The binder covers a mostly helical surface of a BPM/SPOP BACK domain-containing protein from the grass family, Poaceae. It is a patch of leucines, isoleucines and other nonpolar side chains, accompanied by acidic residues and lysines.

Target sequence: MDQHEESAMAQHRLVAADRYALERLKLICEEELCNCIDTSSVATILALAEQHHCHELKAACLVFLSSPNNLDAAIESEGFEFLTKSCPGVIKDLLKSQVAPSILGKRKSGA

Starting minibinder, 75 residues: SEEEARRLIAQYSPRAEEILSVAKRVVRLIKVFKAVGGEGVEEGIDIATELIVEYSGHELTADQTKRAIRILMNN

Co-folded model of the target and the binder:
């Protein structure tokens, strides 16, 4: 089974786990999806993470997309249209990821 | 063009290449959101303006930044 098929199956399992409140399965699926993040899958995974409140998975996707090469490739992926239509509010997160992606110690501006 | 935006930014900041690189990426994102839904473009421009002003260390004003963004949007 190639990585694309593994990602798609993990995505389906995540949706089912969340829908039926199978919390342990959901956490397993989140970890599997973190390992499946690539330029062809990241937009779909980010959309699912936003929709199913997978905060750490979402953060991992945004870190991946903070790389300009990864973003450029992800924009061309089929999943990017799905992301923008299903999660219109994600534009703010994406814009932020491009300007200051790795400044974790400066979340509170003050110095 | 991109060169017009570069010249504009360079008038106010020695970091013009860094600022332009960020501006190009955020404009590309806004264009994609415009193409697929047509919503949130003006909000996206406002957010991008604020972020780039902060990124520049306030070397650019909001008006200067928005002009650069609009130049890139017409690219």
């Amino acid at each position: 089974m190639d990585q694309h098929e593994e990602s798609a199956m993990a995505q389906h399992r995540l949706v089912a786990a969340d829908r039926y409140a199978l919390e342990r399965l959901k956490l397993i699926c989140e970890e599997e999806l973190c390992n499946c993040i690539d330029t062809s899958s990241v937009a779909t995974i980010l959309a699912l993470a936003e929709q199913h409140h997978c905060h750490e998975l979402k953060a991992a996707c945004l870190v991946f997309l903070s790389s300009p090469n990864n973003l450029d490739a992800a924009i061309e992926s089929e999943g990017f249209e799905f992301l923008t239509k299903s999660c219109p509010g994600v534009i703010k997160d994406l814009l932020k990821s491009q300007v200051a992606p790795s400044i974790l110690g400066k979340r509170k501006s003050g110095a | 063009s991109e060169e017009e935006a570069r010249r504009l930014i360079a008038q106010y900041s020695p970091r013009a290449e860094e600022i332009l690189s960020v501006a190009k990426r955020v404009v590309r994102l806004i264009k994609v959101f415009k193409a697929v839904g047509g919503e949130g473009v003006e909000e996206g421009i406002d957010i991008a303006t604020e972020l780039i002003v902060e990124y520049s260390g306030h070397e650019l004003t909001a008006d200067q930044t928005k002009r650069a963004i609009r130049i890139l949007m017409n690219n």

The binder's second helix lies across target residues including Leu71, Phe80 and Leu94, while its third follows the target from Lys92 to Val99. Every structure and outcome here is computed, and none is measured. Each trial is compared with the reference, the best design so far.

## Trial 1: Position 26

The first swap puts isoleucine in place of Val26, which rests on the target's Leu95. The prediction is about level, and valine stays. Isoleucine touches the same leucine, while the binder's Val22 loses contact with target Val99. An extra carbon seems to offer little here.

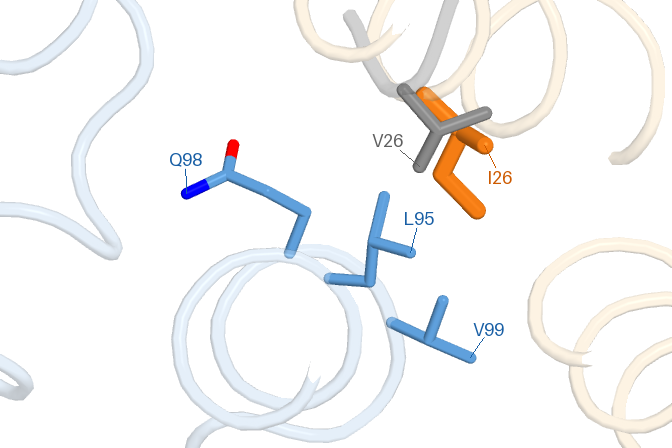
Isoleucine (orange) in place of Val26 (gray), with target Leu95, Gln98 and Val99 in blue. Only one of the repeated predictions is pictured each time, with dashes for its possible hydrogen bonds; the text counts only contacts that most of the models share.

## Trial 2: Position 47

Tryptophan goes in place of Ile47, which lies against target Lys92 and Leu95. The variant ranks about the same and is not kept. The ring retains both partners and reaches target Ile91, a contact that may be offset by the cost of fitting its bulk.

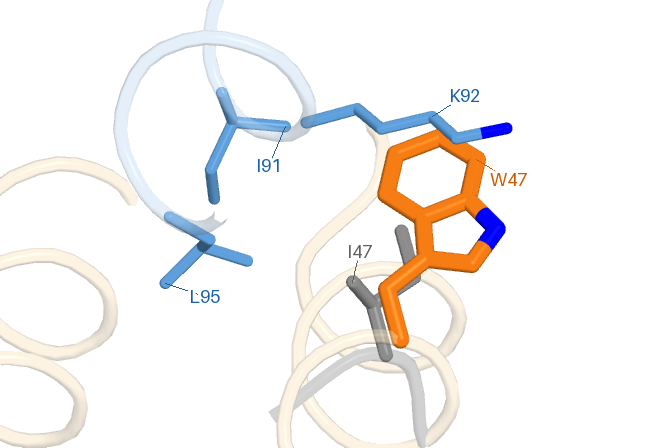
Tryptophan in place of Ile47, with target Ile91, Lys92 and Leu95.

## Trial 3: Position 51

Binder Leu51 nestles among the target's Leu95, Lys96 and Val99. With tyrosine in its place, the design ranks worse. Those contacts survive, but binder Phe33 parts from target Phe80, suggesting that the larger ring disturbs the fit farther along.

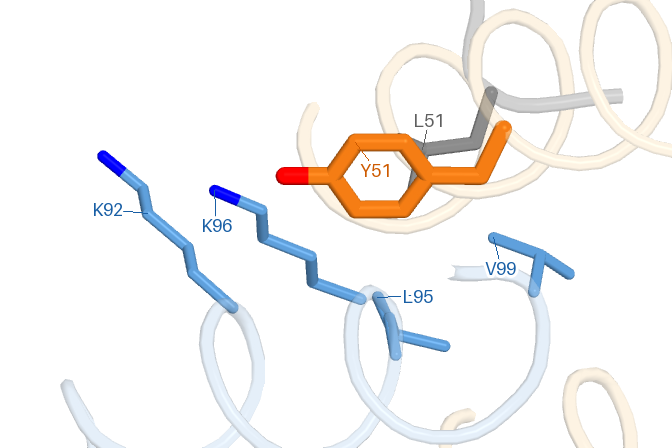
Tyrosine in place of Leu51, with target Lys92, Leu95, Lys96 and Val99.

## Trial 4: Position 48

Next comes leucine in place of Ala48, which only grazes target Leu95. The predicted loss is large. The binder can no longer be placed reliably, so there are no new contacts to interpret. There may be room here only for a small side chain.

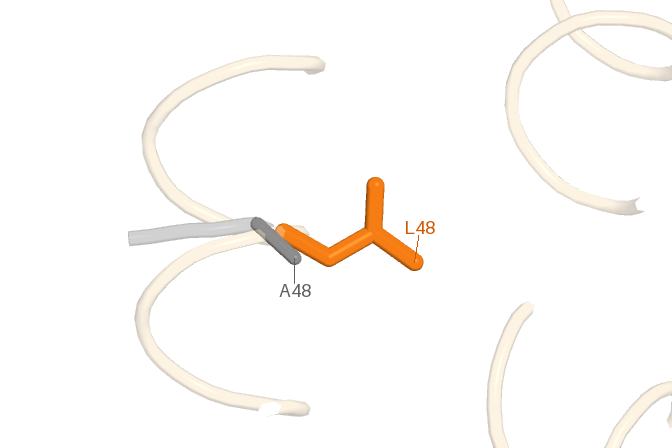
Leucine in place of the binder's Ala48.

## Trial 5: Position 51

Phenylalanine in place of Leu51 revisits the contact with target Leu95, Lys96 and Val99. It comes out behind in the prediction. The ring keeps these neighbors and adds target Lys92. Since tyrosine also lost, the trouble is probably aromatic shape rather than tyrosine's hydroxyl.

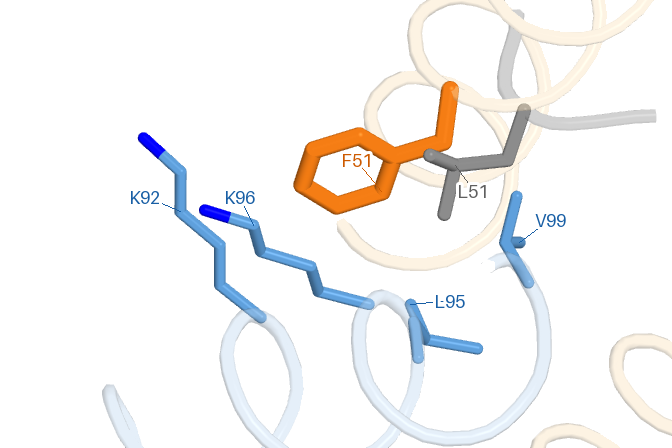
Phenylalanine in place of Leu51, with target Lys92, Leu95, Lys96 and Val99.

## Trial 6: Position 29

This swap puts phenylalanine in place of Leu29, which meets the target's Leu71, Leu94 and Leu95. It is predicted to impair binding. The ring adds target Ile91, but binder Phe33 loses target Leu94. The two phenylalanines, a helical turn apart, may compete for space.

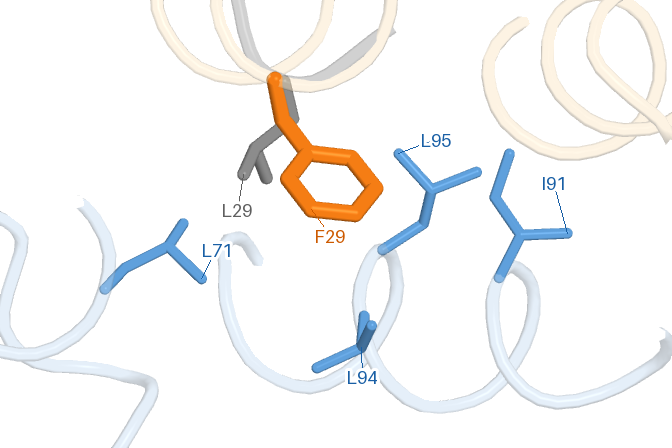
Phenylalanine in place of Leu29, with the old binder laid onto the new pose beside target Leu71, Ile91, Leu94 and Leu95.

## Trial 7: Position 25

Binder Arg25 touches target Pro68 and hydrogen-bonds to the side chain and backbone of target Gln98. Lysine in its place makes little difference to the ranking, so arginine stays. Lysine merely brushes Gln98, which suggests that those hydrogen bonds contribute little overall.

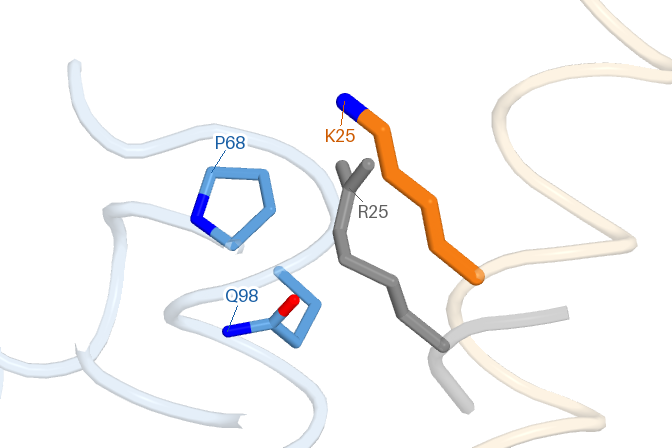
Lysine in place of Arg25, with target Pro68 and Gln98.

## Trial 8: Position 47

Leucine in place of Ile47 reshapes the side chain facing target Lys92 and Leu95. The design comes out ahead in the prediction and becomes the reference. Its partners are unchanged, so contacts alone do not explain the gain. Leucine branches farther from the backbone and may suit the helix better.

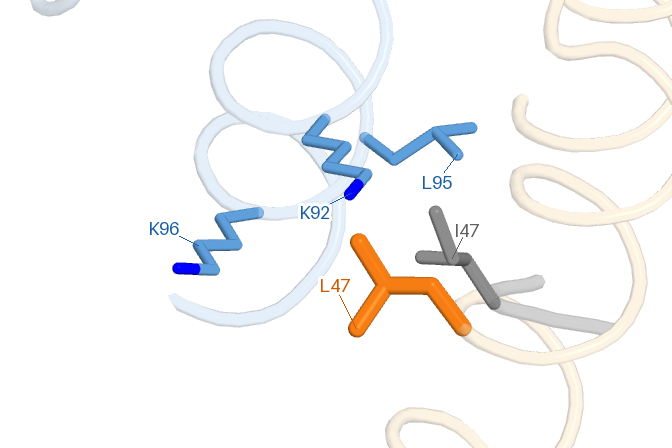
Leucine in place of Ile47, with target Lys92, Leu95 and Lys96.

## Trial 9: Position 51

Arginine goes in place of Leu51, against target Leu95, Lys96 and Val99. This ranks far worse. Arginine gives up Leu95, although binder Leu47 picks up Lys96. Lost nonpolar packing and a positive charge beside a lysine are both plausible costs.

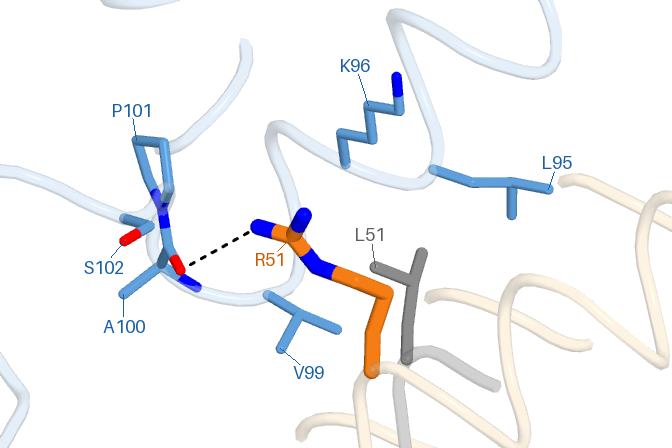
Arginine in place of Leu51, with target residues including Leu95, Lys96 and Val99.

## Trial 10: Position 64

On the binder's fourth helix, glutamate goes in place of Gln64, which has no lasting contact with the target. The prediction hardly moves, and the reference stands. Glutamate finds no steady partner either, probably because it lies away from the interface.

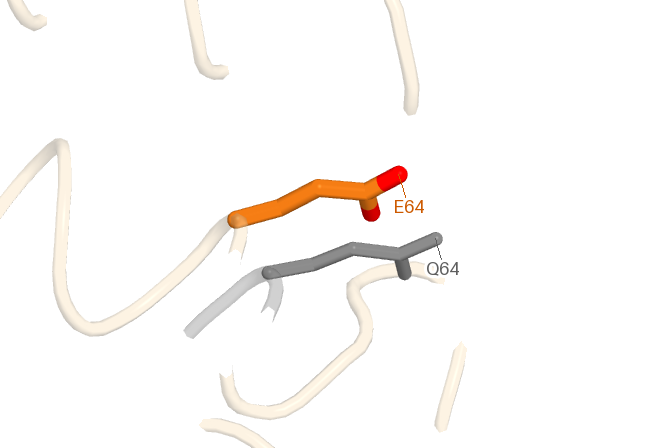
Glutamate in place of the binder's Gln64.

## Trial 11: Position 29

Phenylalanine in place of Leu29 returns, now with Leu47 in the binder. The old residue still touches target Leu71, Leu94 and Leu95. This time the swap is predicted to destabilize the complex greatly. The ring trades Leu71 for target Ile75, Phe80 and Ile91, while binder Arg28 loses Ile75 and binder Phe33 again loses Leu94. Its wider reach appears to come at its neighbors' expense.

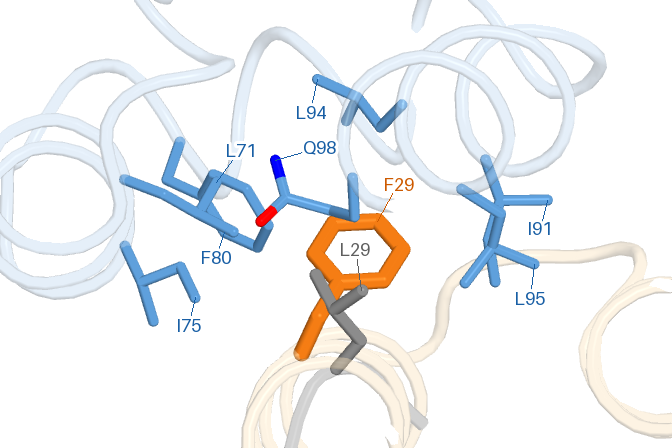
Phenylalanine in place of Leu29, with target residues including Leu71, Ile75, Phe80 and Leu94.

## Trial 12: Position 26

Glutamate in place of Val26 brings a charge to the contact with target Leu95. The result is a predicted gain, and Glu26 joins Leu47 in the reference. Leu95 remains its only partner, leaving the reason unclear. A longer side chain with a polar tip might cover the leucine while reaching water.

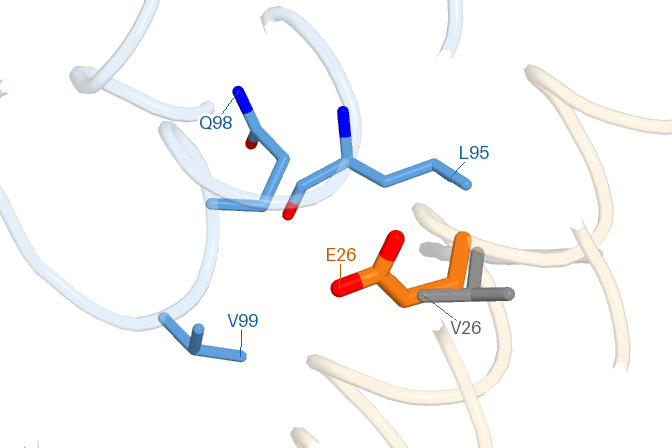
Glutamate in place of Val26, with target Leu95, Gln98 and Val99.

## Trial 13: Position 28

Binder Arg28 forms salt bridges with target Asp72 and Glu76 and leans on target Ile75. Isoleucine in its place falls far behind in the prediction. No dependable arrangement of the complex emerges. A short, neutral side chain cannot pair with the acids, which likely accounts for the loss.

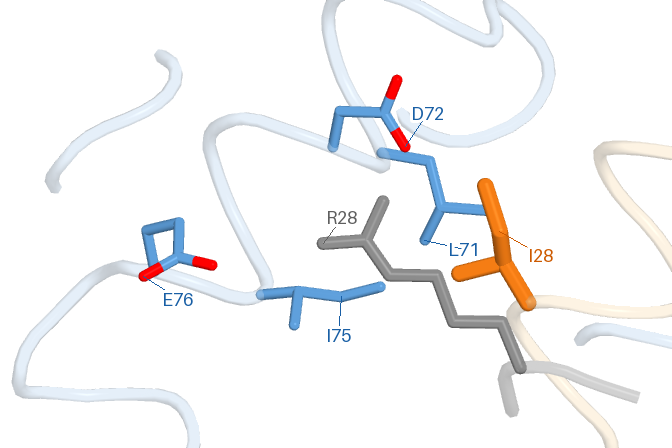
Isoleucine in place of Arg28, with target Leu71, Asp72, Ile75 and Glu76.

## Trial 14: Position 26

Lysine in place of Glu26 reverses the charge next to target Leu95. The two rank about equally, so glutamate stays. Lysine lies against Leu95 and hydrogen-bonds to its backbone and to target Gln98. Elsewhere, binder Glu43 gains target Lys92, but binder Arg28 and Leu29 lose target Ile75 and Leu71, respectively. Length and a polar tip seem to matter more here than the sign of the charge.

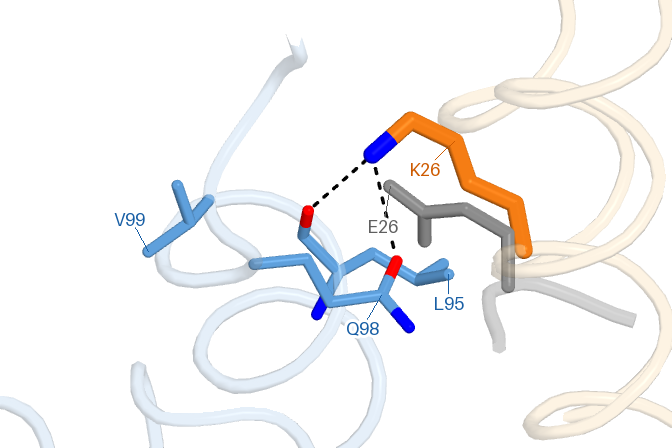
Lysine in place of Glu26, with target Leu95, Gln98 and Val99.

## Trial 15: Position 54

Valine goes in place of Glu54, a third-helix residue with no consistent target partner. A large predicted loss follows, and the binder's placement becomes uncertain. Contacts do not explain this. Valine may weaken the helix, or the lost negative charge may matter at a distance.

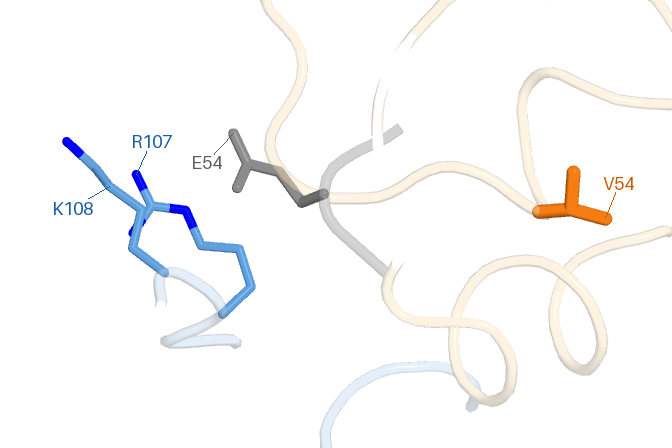
Valine in place of Glu54, with the variant laid onto the earlier design's pose near target Arg107 and Lys108.

## Trial 16: Position 44

This trial has asparagine in place of Gly44, which scarcely reaches target Leu95. It is predicted to improve binding, and Asn44 enters the reference. The new side chain meets target Ile91 and hydrogen-bonds to target Lys92, apparently making use of space that glycine left empty.

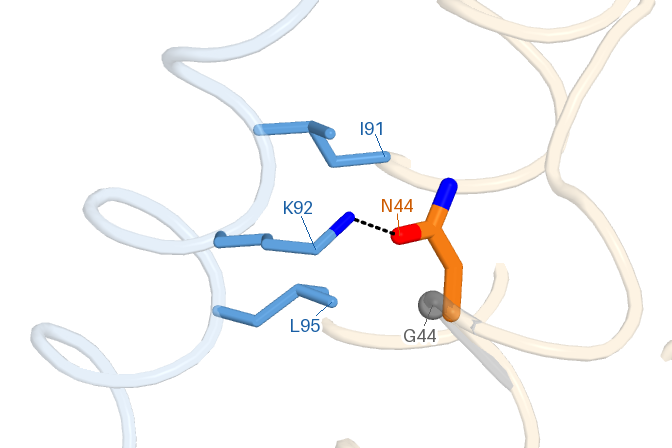
Asparagine in place of Gly44, with target Ile91, Lys92 and Leu95.

## Trial 17: Position 33

Binder Phe33 sits among the target's Phe80, Thr84, Pro88, Val90, Ile91 and Leu94. With glycine in its place, the design ranks far worse, and its modelled position cannot be trusted. Removing the ring probably empties a nonpolar pocket, and glycine may also loosen the helix.

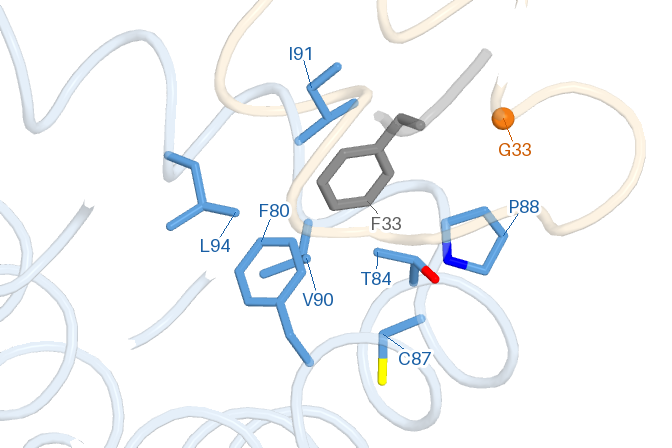
Glycine in place of Phe33, with the variant laid onto the earlier design's pose near target residues including Phe80, Thr84, Ile91 and Leu94.

## Trial 18: Position 47

Tryptophan goes in place of Leu47, which touches target Lys92 and Leu95. It is predicted to impair binding severely, so leucine stays. The ring keeps only Lys92, and binder Asn44 loses its hydrogen bond to that lysine. Tryptophan matched isoleucine when position 44 was glycine, so its bulk may be harder to accommodate beside asparagine. It also faces a better-ranked rival in leucine.

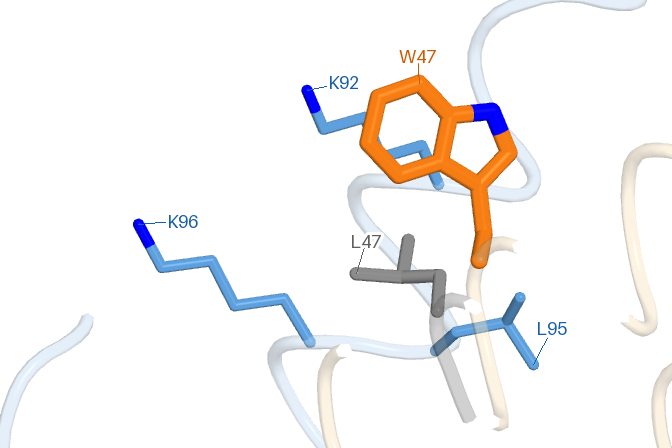
Tryptophan in place of Leu47, with target Lys92, Leu95 and Lys96.

## The final design

The best design is the one from trial 16, with glutamate in place of Val26, asparagine in place of Gly44 and leucine in place of Ile47. It ranks far better than the start, and its interface is predicted with confidence.

Final sequence: SEEEARRLIAQYSPRAEEILSVAKREVRLIKVFKAVGGEGVEENIDLATELIVEYSGHELTADQTKRAIRILMNN

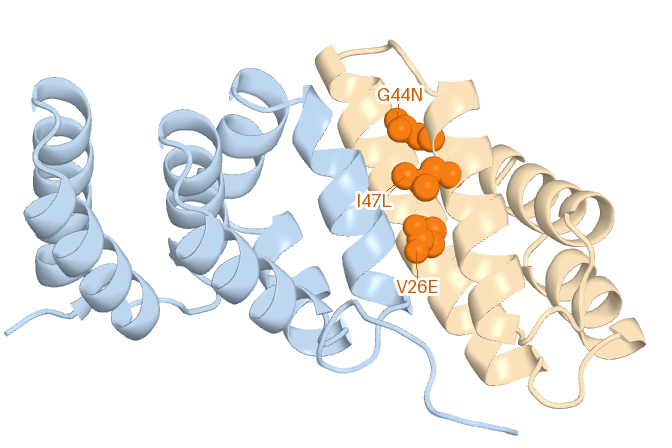
The final complex, with the target pale blue, the binder pale orange and the side chains that differ from the start as orange spheres.

Against this target, the predictions favor a closely fitted nonpolar center: binder Phe33 in the pocket by target Phe80 and Ile91, and leucines at binder positions 29, 47 and 51 around target Leu95. Around that center they favor polar side chains, with binder Arg28 pairing with target Asp72 and Glu76, binder Asn44 hydrogen-bonding to target Lys92, and glutamate or lysine at binder position 26. Position 25 accepts either arginine or lysine.

The predictions disfavor phenylalanine at binder position 29, aromatic rings or arginine at 51, and tryptophan at 47 in the final setting, so extra bulk is no sure route to a better fit. They also argue against removing the ring at 33 or the arginine at 28, and for keeping the binder's small Ala48 and its Glu54, even though neither makes much contact with the target.